User: The target is DNA polymerase V subunit UmuD, from Enterobacteriaceae.

Target sequence: MGFHIPASDYAVERLSLDSRLIPRPTSTYIMQSAETIWRVGIMKDAMLVVDSAATPVDGSIVVCQLNDELRLKRLRFSPVRCIEDLNYPDRHQMLTSETLIMGVVTYIINDARSAELDDCPVI

Starting nanobody, numbered sequentially along the chain: QWQLVESGGGLVQAGGSLRLSCTASGFTLSDYPMGWYRQTAGNEREWVAFIYLDDRTRYADSVKGRFTISRDNAKNTVYLQMNSLKPEDTAVYYCAAHSLSSLLTSWGQGTPVTVSS

Predicted complex (target, then binder):
Amino acid sequence: MGFHIPASDYAVERLSLDSRLIPRPTSTYIMQSAETIWRVGIMKDAMLVVDSAATPVDGSIVVCQLNDELRLKRLRFSPVRCIEDLNYPDRHQMLTSETLIMGVVTYIINDARSAELDDCPVI
Amino acid sequence: QWQLVESGGGLVQAGGSLRLSCTASGFTLSDYPMGWYRQTAGNEREWVAFIYLDDRTRYADSVKGRFTISRDNAKNTVYLQMNSLKPEDTAVYYCAAHSLSSLLTSWGQGTPVTVSS
């Protein structure tokens, strides 16, 4: 006898992270973290989505040029406008008109099977 | 290997113009955001002009309206057009290619610019 055609009989297109996470591909880069930074939720080998056209908010992680190097820093607007070290927020410098922000980290994608999770700080 | 070679620097009178060129070899310049930086003796390099992959541009406040960054992908070259030059613009100018995916920057050798009053 005939069967109702269940949802499994039509093609379910495979979802792409690009379509969900990358609204502006022409301004977006993918980088991989070389280190674990627990304070901001980055594990070693995490994939970071960096959008150069994104508007940062207070607490955004940004890519900026400092001392001839590209670095990840945390942007603050309050109480003063500054960029902070990701591990040591008391290590900071003032945000000036000469500070070049090249992109905003919009997503942190950790590998859930990472052995780094064994070393996650627990309070 | 990746190379960036700057040219077009020199001595110029205040109020004059120069056009700096930076030609890339070993990579495709249009695949990377590019910048012009400058350095005076005893100071850190500072950014001057920046061009994103999508051709948006940004300028340091000290050069806005006077300097223009552009690129010619057919020549694998980025330019800095410097107009209304001031003695304060005297520096060594560097071209840079930035890889945001690797957090690495490739630098040129620098081209000196002297603006006399």

Advisor: Every structure and every shift in binding here is a prediction, not a measurement.

User: Does H98M reduce the binder's affinity for the target?

Advisor: Yes, predicted affinity falls sharply. H98, in CDR3, rests against target L70 and M102. With methionine the binder has no reliable placement, so a flexible chain may be a poor substitute for the ring.

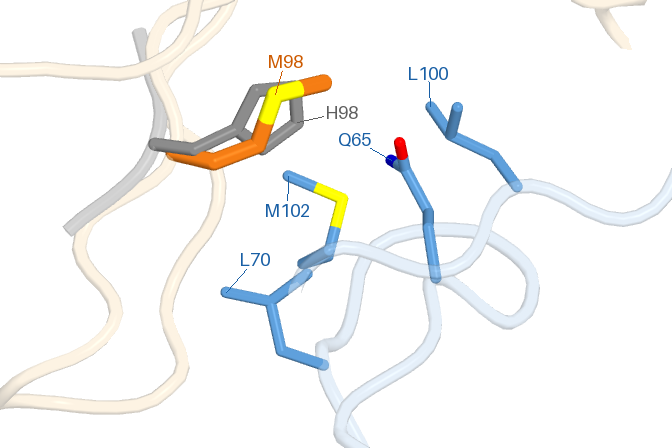
H98M beside target Q65, L70, L100 and M102, with the old side chain gray, the new one orange and target residues blue. Here and below, any dashes link polar atoms that lie close in one sampled model; the text goes by what most predictions agree on, which may be fewer bonds.

User: What consequence do Y52L and R58K have for binding?

Advisor: Binding is predicted to weaken. Both original CDR2 residues hydrogen-bond to the backbone of target I101, and Y52 also lies against target S52 and M102. The mutant's contacts are uncertain, and neither change can be blamed alone.

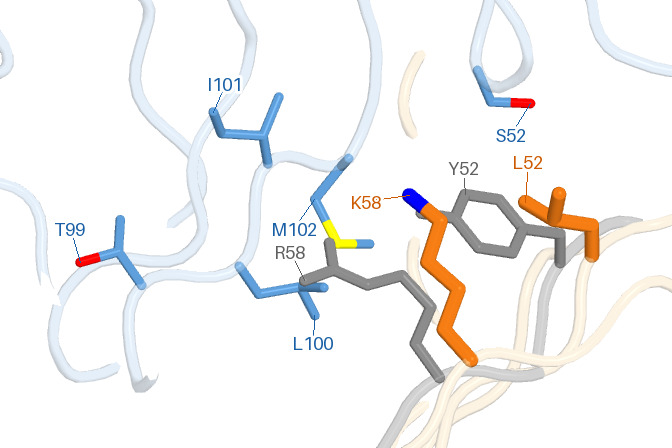
Y52L and R58K near target S52, I101 and M102.

User: If L103T were the only difference from the running best, would binding remain the same?

Advisor: No, it is expected to drop steeply. L103 in CDR3 nestles among target M31, V63 and L70. The mutant cannot be placed reliably, but threonine is probably too short and polar for this hydrophobic patch.

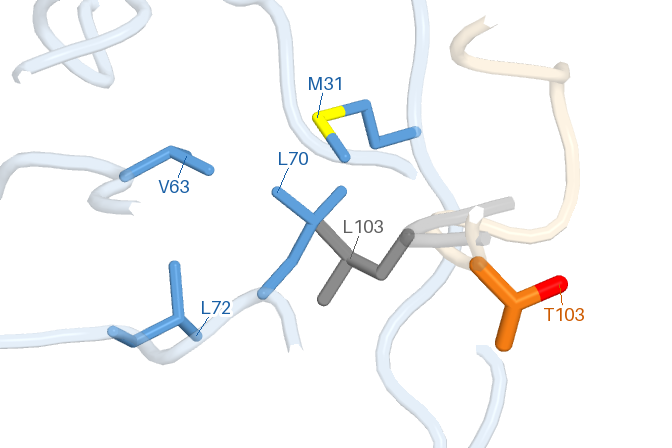
L103T near target M31, V63 and L70.

User: After Y52E, how well does this binder bind?

Advisor: Far less well, by prediction, with no dependable binding geometry. A negative charge replaces the ring that covers target M102, likely a poor match for that nonpolar side chain.

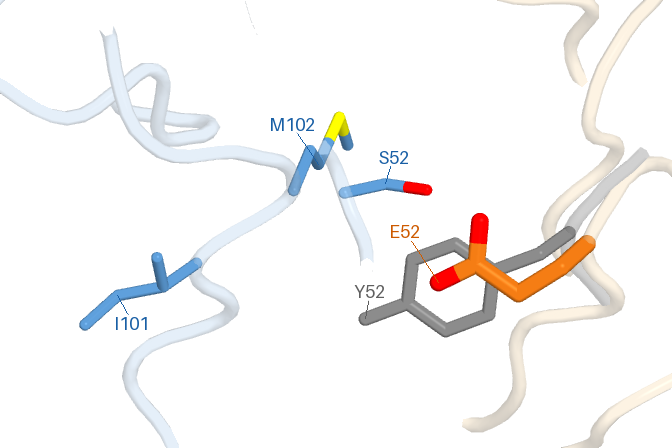
Y52E, laid onto the earlier design's pose, near target S52, I101 and M102.

User: Do R56T and R58L reduce affinity?

Advisor: Yes, computed affinity decreases greatly. R56 in CDR2 hydrogen-bonds to target S52 and leans on target A53, while R58 bonds to the backbone of target I101. The shorter replacements presumably cannot reproduce these links, though their contacts are unresolved.

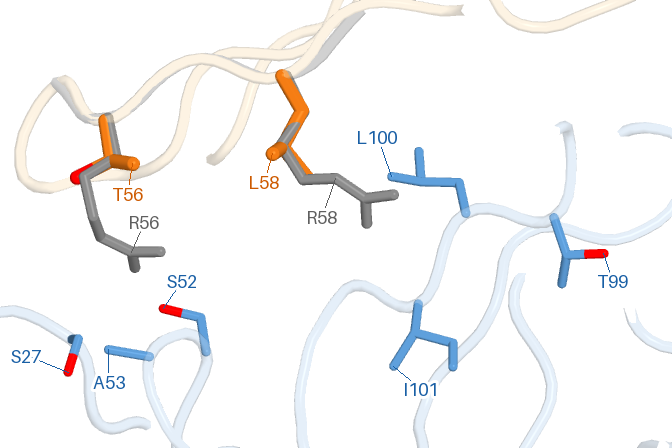
R56T and R58L near target S52, A53 and I101.

User: What do D54G, L103Y and L104I do to binding?

Advisor: Modelled binding becomes much weaker, with no trustworthy arrangement of the complex. Binder D54 only grazes target T26 and S27, and binder L104 grazes target L70. Replacing the well-packed L103 is the likeliest cause, but this mutant does not isolate it.

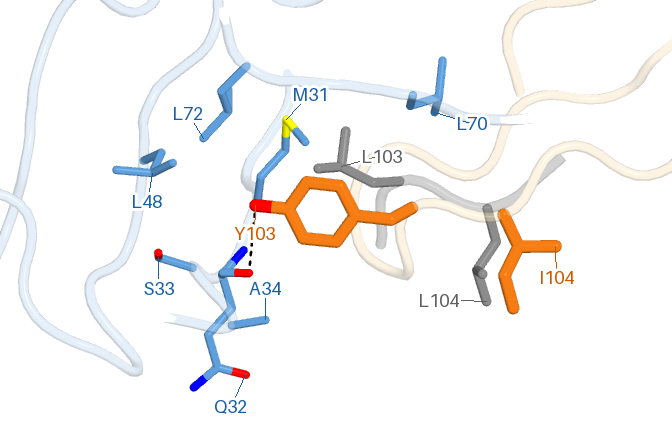
L103Y and L104I near target M31, L70 and L72.

User: With L103I alone, would binding stay the same?

Advisor: No, it is predicted to fall heavily, and the binder's placement becomes uncertain. Isoleucine matches leucine in size and greasiness but branches nearer the backbone, suggesting that target M31, V63 and L70 select for shape.

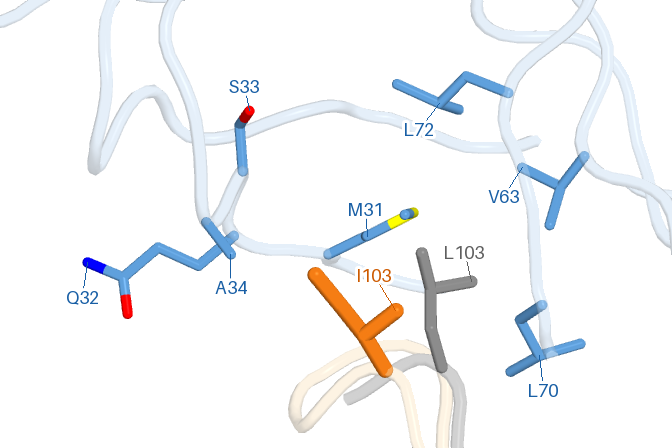
L103I near target M31, V63 and L70.

User: How well does the binder bind after R58Y?

Advisor: Less well than before, in the prediction. Tyrosine loses arginine's bond to the target I101 backbone and finds no lasting partner. Binder Y52 shifts its backbone bond from target I101 to M102, and binder D61 lets go of target S97. New bonds from binder H98 and T105 to target Q65 apparently do not compensate.

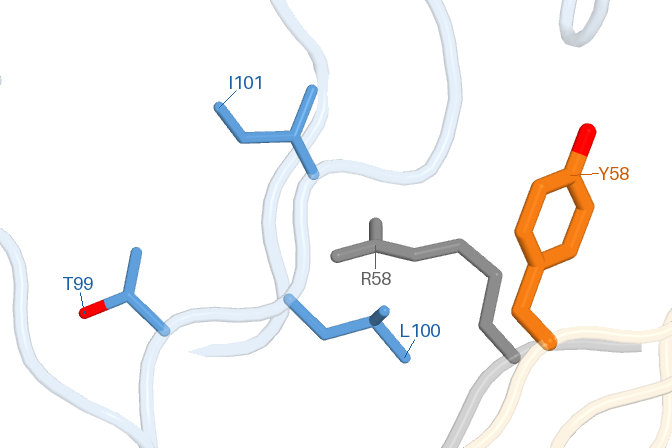
R58Y near target T99, L100 and I101.

User: Does L100I in the binder reduce affinity?

Advisor: No, predicted affinity increases. This CDR3 residue keeps target Y29 and M102 and adds target V50 and V63, while binder T105 gains a hydrogen bond to target Q65. Isoleucine's branching seems to fit these hydrophobic strands better. This mutant becomes the running best.

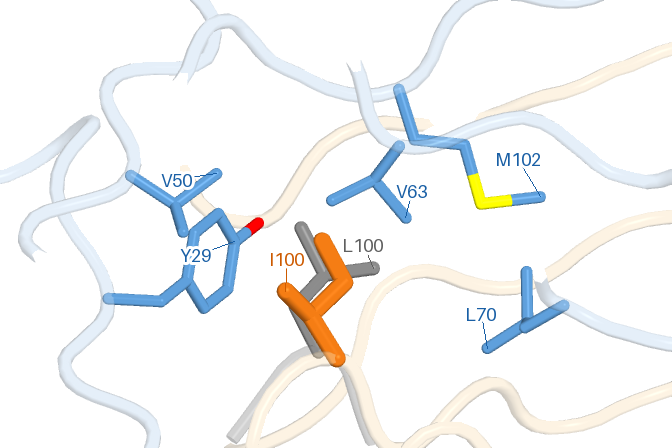
Binder L100I near target Y29, V50, V63 and M102.

User: What consequence does P33L have?

Advisor: Binding is expected to become much weaker. P33 in CDR1 sits against the ring of target Y29. Leucine leaves no credible docking arrangement, perhaps because it crowds that ring or loosens the loop.

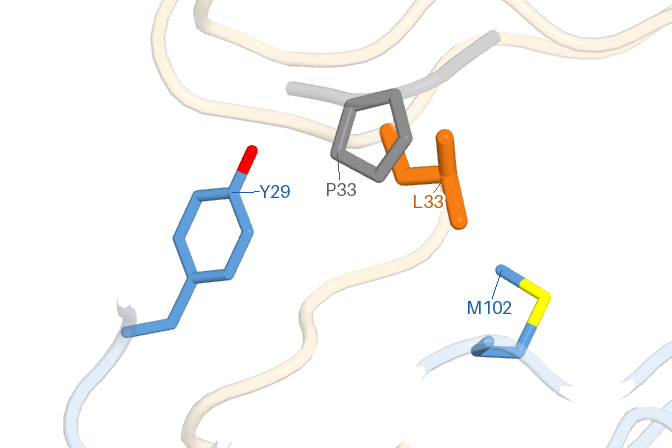
P33L near target Y29 and M102.

User: If F50I, Y52R and D54Y were the only differences from the running best, would binding hold steady?

Advisor: No, computed binding decreases sharply. In CDR2, I50 keeps target M102 but loses target L100. R52 trades tyrosine's contacts for a bond to the target S52 backbone, and Y54 meets target T26 as the aspartate does. Binder R56 also loses target S52 and A53, suggesting a broadly disturbed loop.

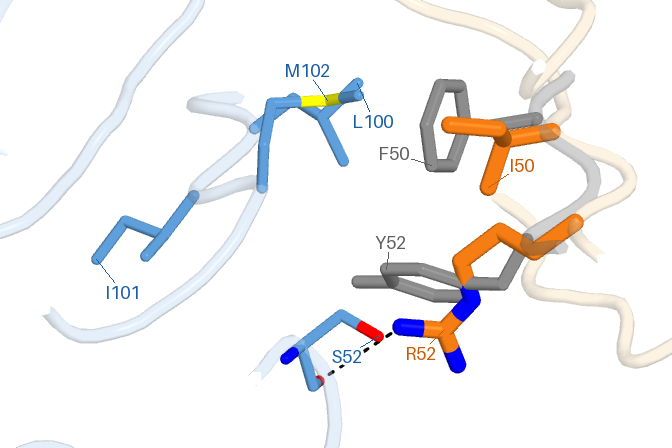
Y52R and F50I near target S52, L100 and M102.

User: After L53P and S99N, how well does it bind?

Advisor: Better than before, by prediction, and both changes enter the running best. P53 in CDR2 has less contact with target Y29 than leucine, and position 99 in CDR3 still just brushes target L70. Binder Y52 gains a bond to the target M102 backbone, while binder D54 and I100 ease off target T26 and V63, respectively. These contacts do not clearly explain the gain.

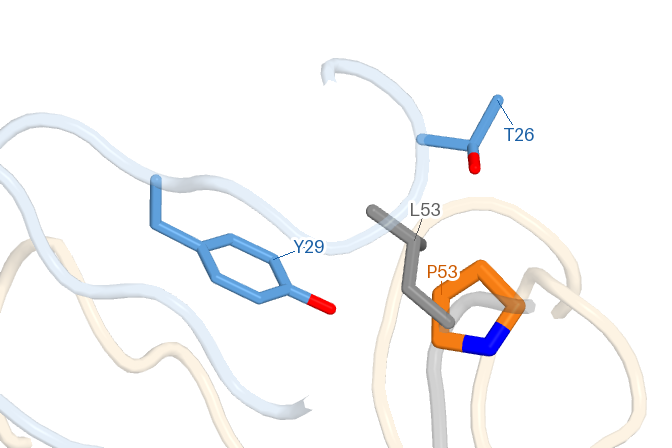
L53P near target T26 and Y29.

User: Do N99S, L104E and T105S lower affinity?

Advisor: No, predicted affinity seems steady, and the running best stays. CDR3 positions 99 and 104 only skim target L70 before and after. S105 loses threonine's hydrogen bond to target Q65, which appears dispensable in this combination.

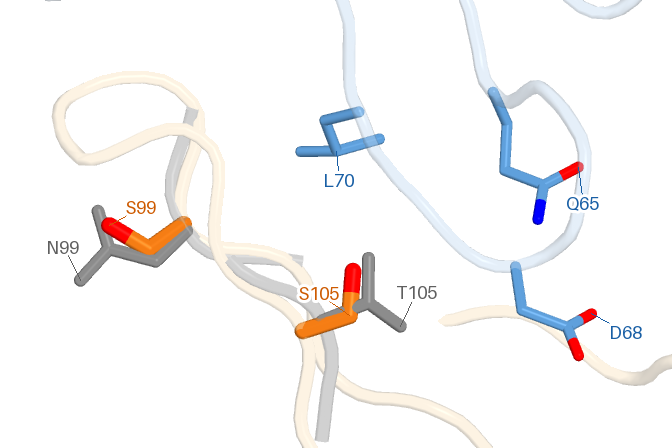
T105S and N99S near target Q65, D68 and L70.

User: What effect does L103Y have by itself?

Advisor: Modelled binding becomes much weaker. Tyrosine keeps target M31, reaches target L72 and bonds to the backbone of target Q32 and L70, but gives up leucine's snug fit against target V63 and L70. Binder Y52 and W107 also lose bonds to the target backbone. The new polar links seem a poor exchange.

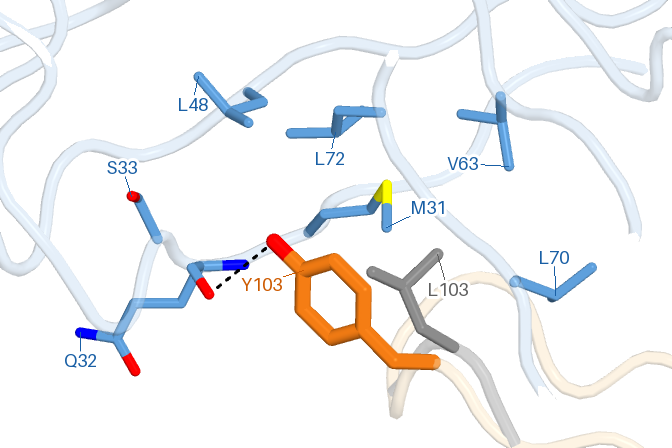
L103Y near target M31, Q32, L70 and L72.

User: With only F50N and L104V changed, would binding remain the same?

Advisor: Yes, it is predicted to stay about level, and neither is kept. N50 largely withdraws from target L100 and M102, while V104 remains at the fringe of target L70. Binder P33 moves from target Y29 to M102, and hydrogen bonds are both gained and lost elsewhere, so rearrangement may offset the missing ring.

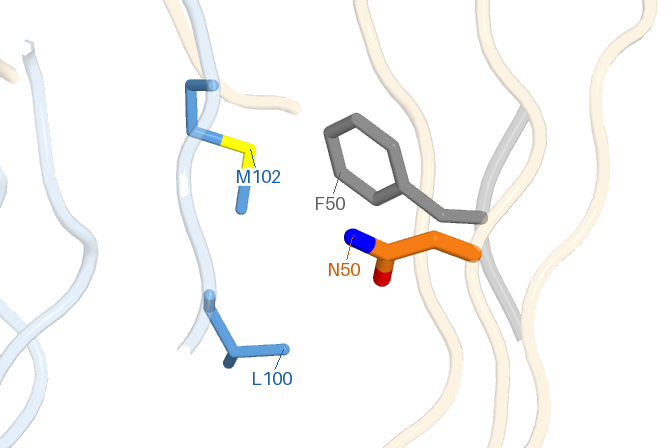
F50N near target L100 and M102.

User: How does the binder fare after R58S and L103F?

Advisor: It is expected to bind far less well, and its position is unclear. Serine probably cannot reach the target I101 backbone as arginine does, and phenylalanine may be too bulky between target M31, V63 and L70. Their effects cannot be separated here.

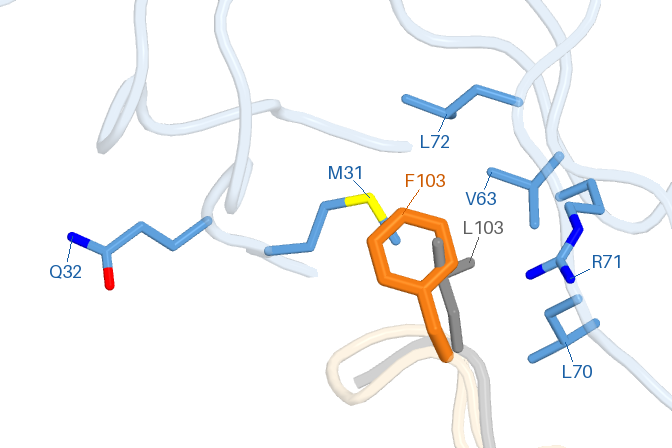
L103F near target M31, V63 and L70.

User: Do F50V, R58K and N99D reduce affinity?

Advisor: No, computed affinity rises, and all three join the running best. Binder V50 keeps target L100 but leaves M102, K58 loses the bond to target I101, and D99 remains marginal to target L70. Binder P33, R56 and D61 settle against target M102, S52 and S97, respectively, though binder W47 loses its bond to target E98. Smaller side chains may let neighbours approach, but no single change earns the credit.

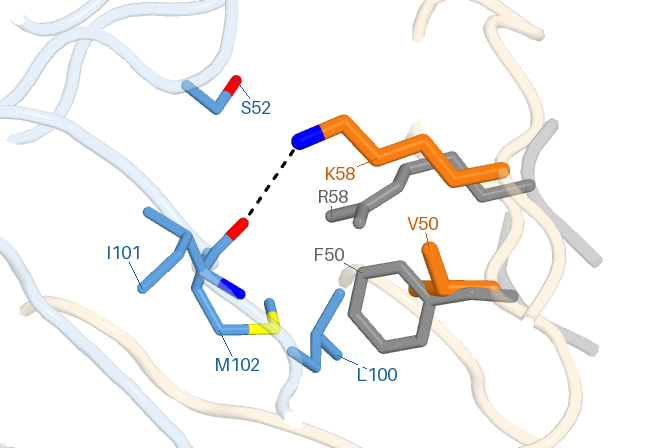
F50V and R58K near target S52, L100, I101 and M102.

User: What consequence do Y52L, D54H and I100W have?

Advisor: Predicted binding becomes much weaker. L52 loses tyrosine's close fit and its bond to the target M102 backbone, while H54 stays peripheral. W100 keeps isoleucine's partners and adds target V63, yet binder P33 loses target Y29 and binder R56 loses its bonds to target S52. Tryptophan's bulk, the missing tyrosine or both may be responsible.

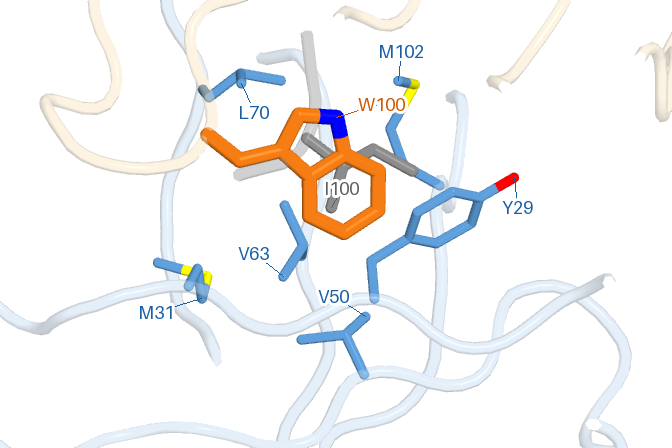
I100W near target Y29, V50, V63 and M102.

User: Which design is best overall?

Advisor: The one carrying F50V, L53P, R58K, S99D and L100I relative to the start. It is predicted to bind far better, with a confidently modelled interface.

Its sequence: QWQLVESGGGLVQAGGSLRLSCTASGFTLSDYPMGWYRQTAGNEREWVAVIYPDDRTKYADSVKGRFTISRDNAKNTVYLQMNSLKPEDTAVYYCAAHDISSLLTSWGQGTPVTVSS

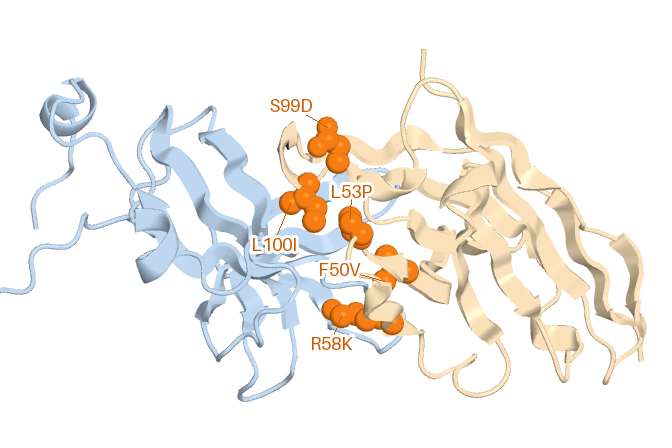
The whole final complex, with the target pale blue, the binder pale orange and side chains that differ from the start as orange spheres.

User: What does this target want from a binder?

Advisor: The predictions favor precisely shaped side chains against its hydrophobic strands. In CDR3, that means leucine at 103 for target M31, V63 and L70, isoleucine at 100 for target Y29, V50 and M102, and histidine at 98 for target Q65 and M102. They also favor a compact P33 against target Y29, an aromatic Y52 over target M102, and R56 hydrogen-bonding to target S52. Framework R45 forms a salt bridge with target D68, although no mutant tests it.

Binder positions 50, 53, 99, 104 and 105 appear more tolerant, and lysine can serve at 58, at least in certain combinations. The predictions disfavor methionine at 98, leucine at 33, tyrosine at 58, giving up the ring at 52, and every replacement tried at 103, even isoleucine.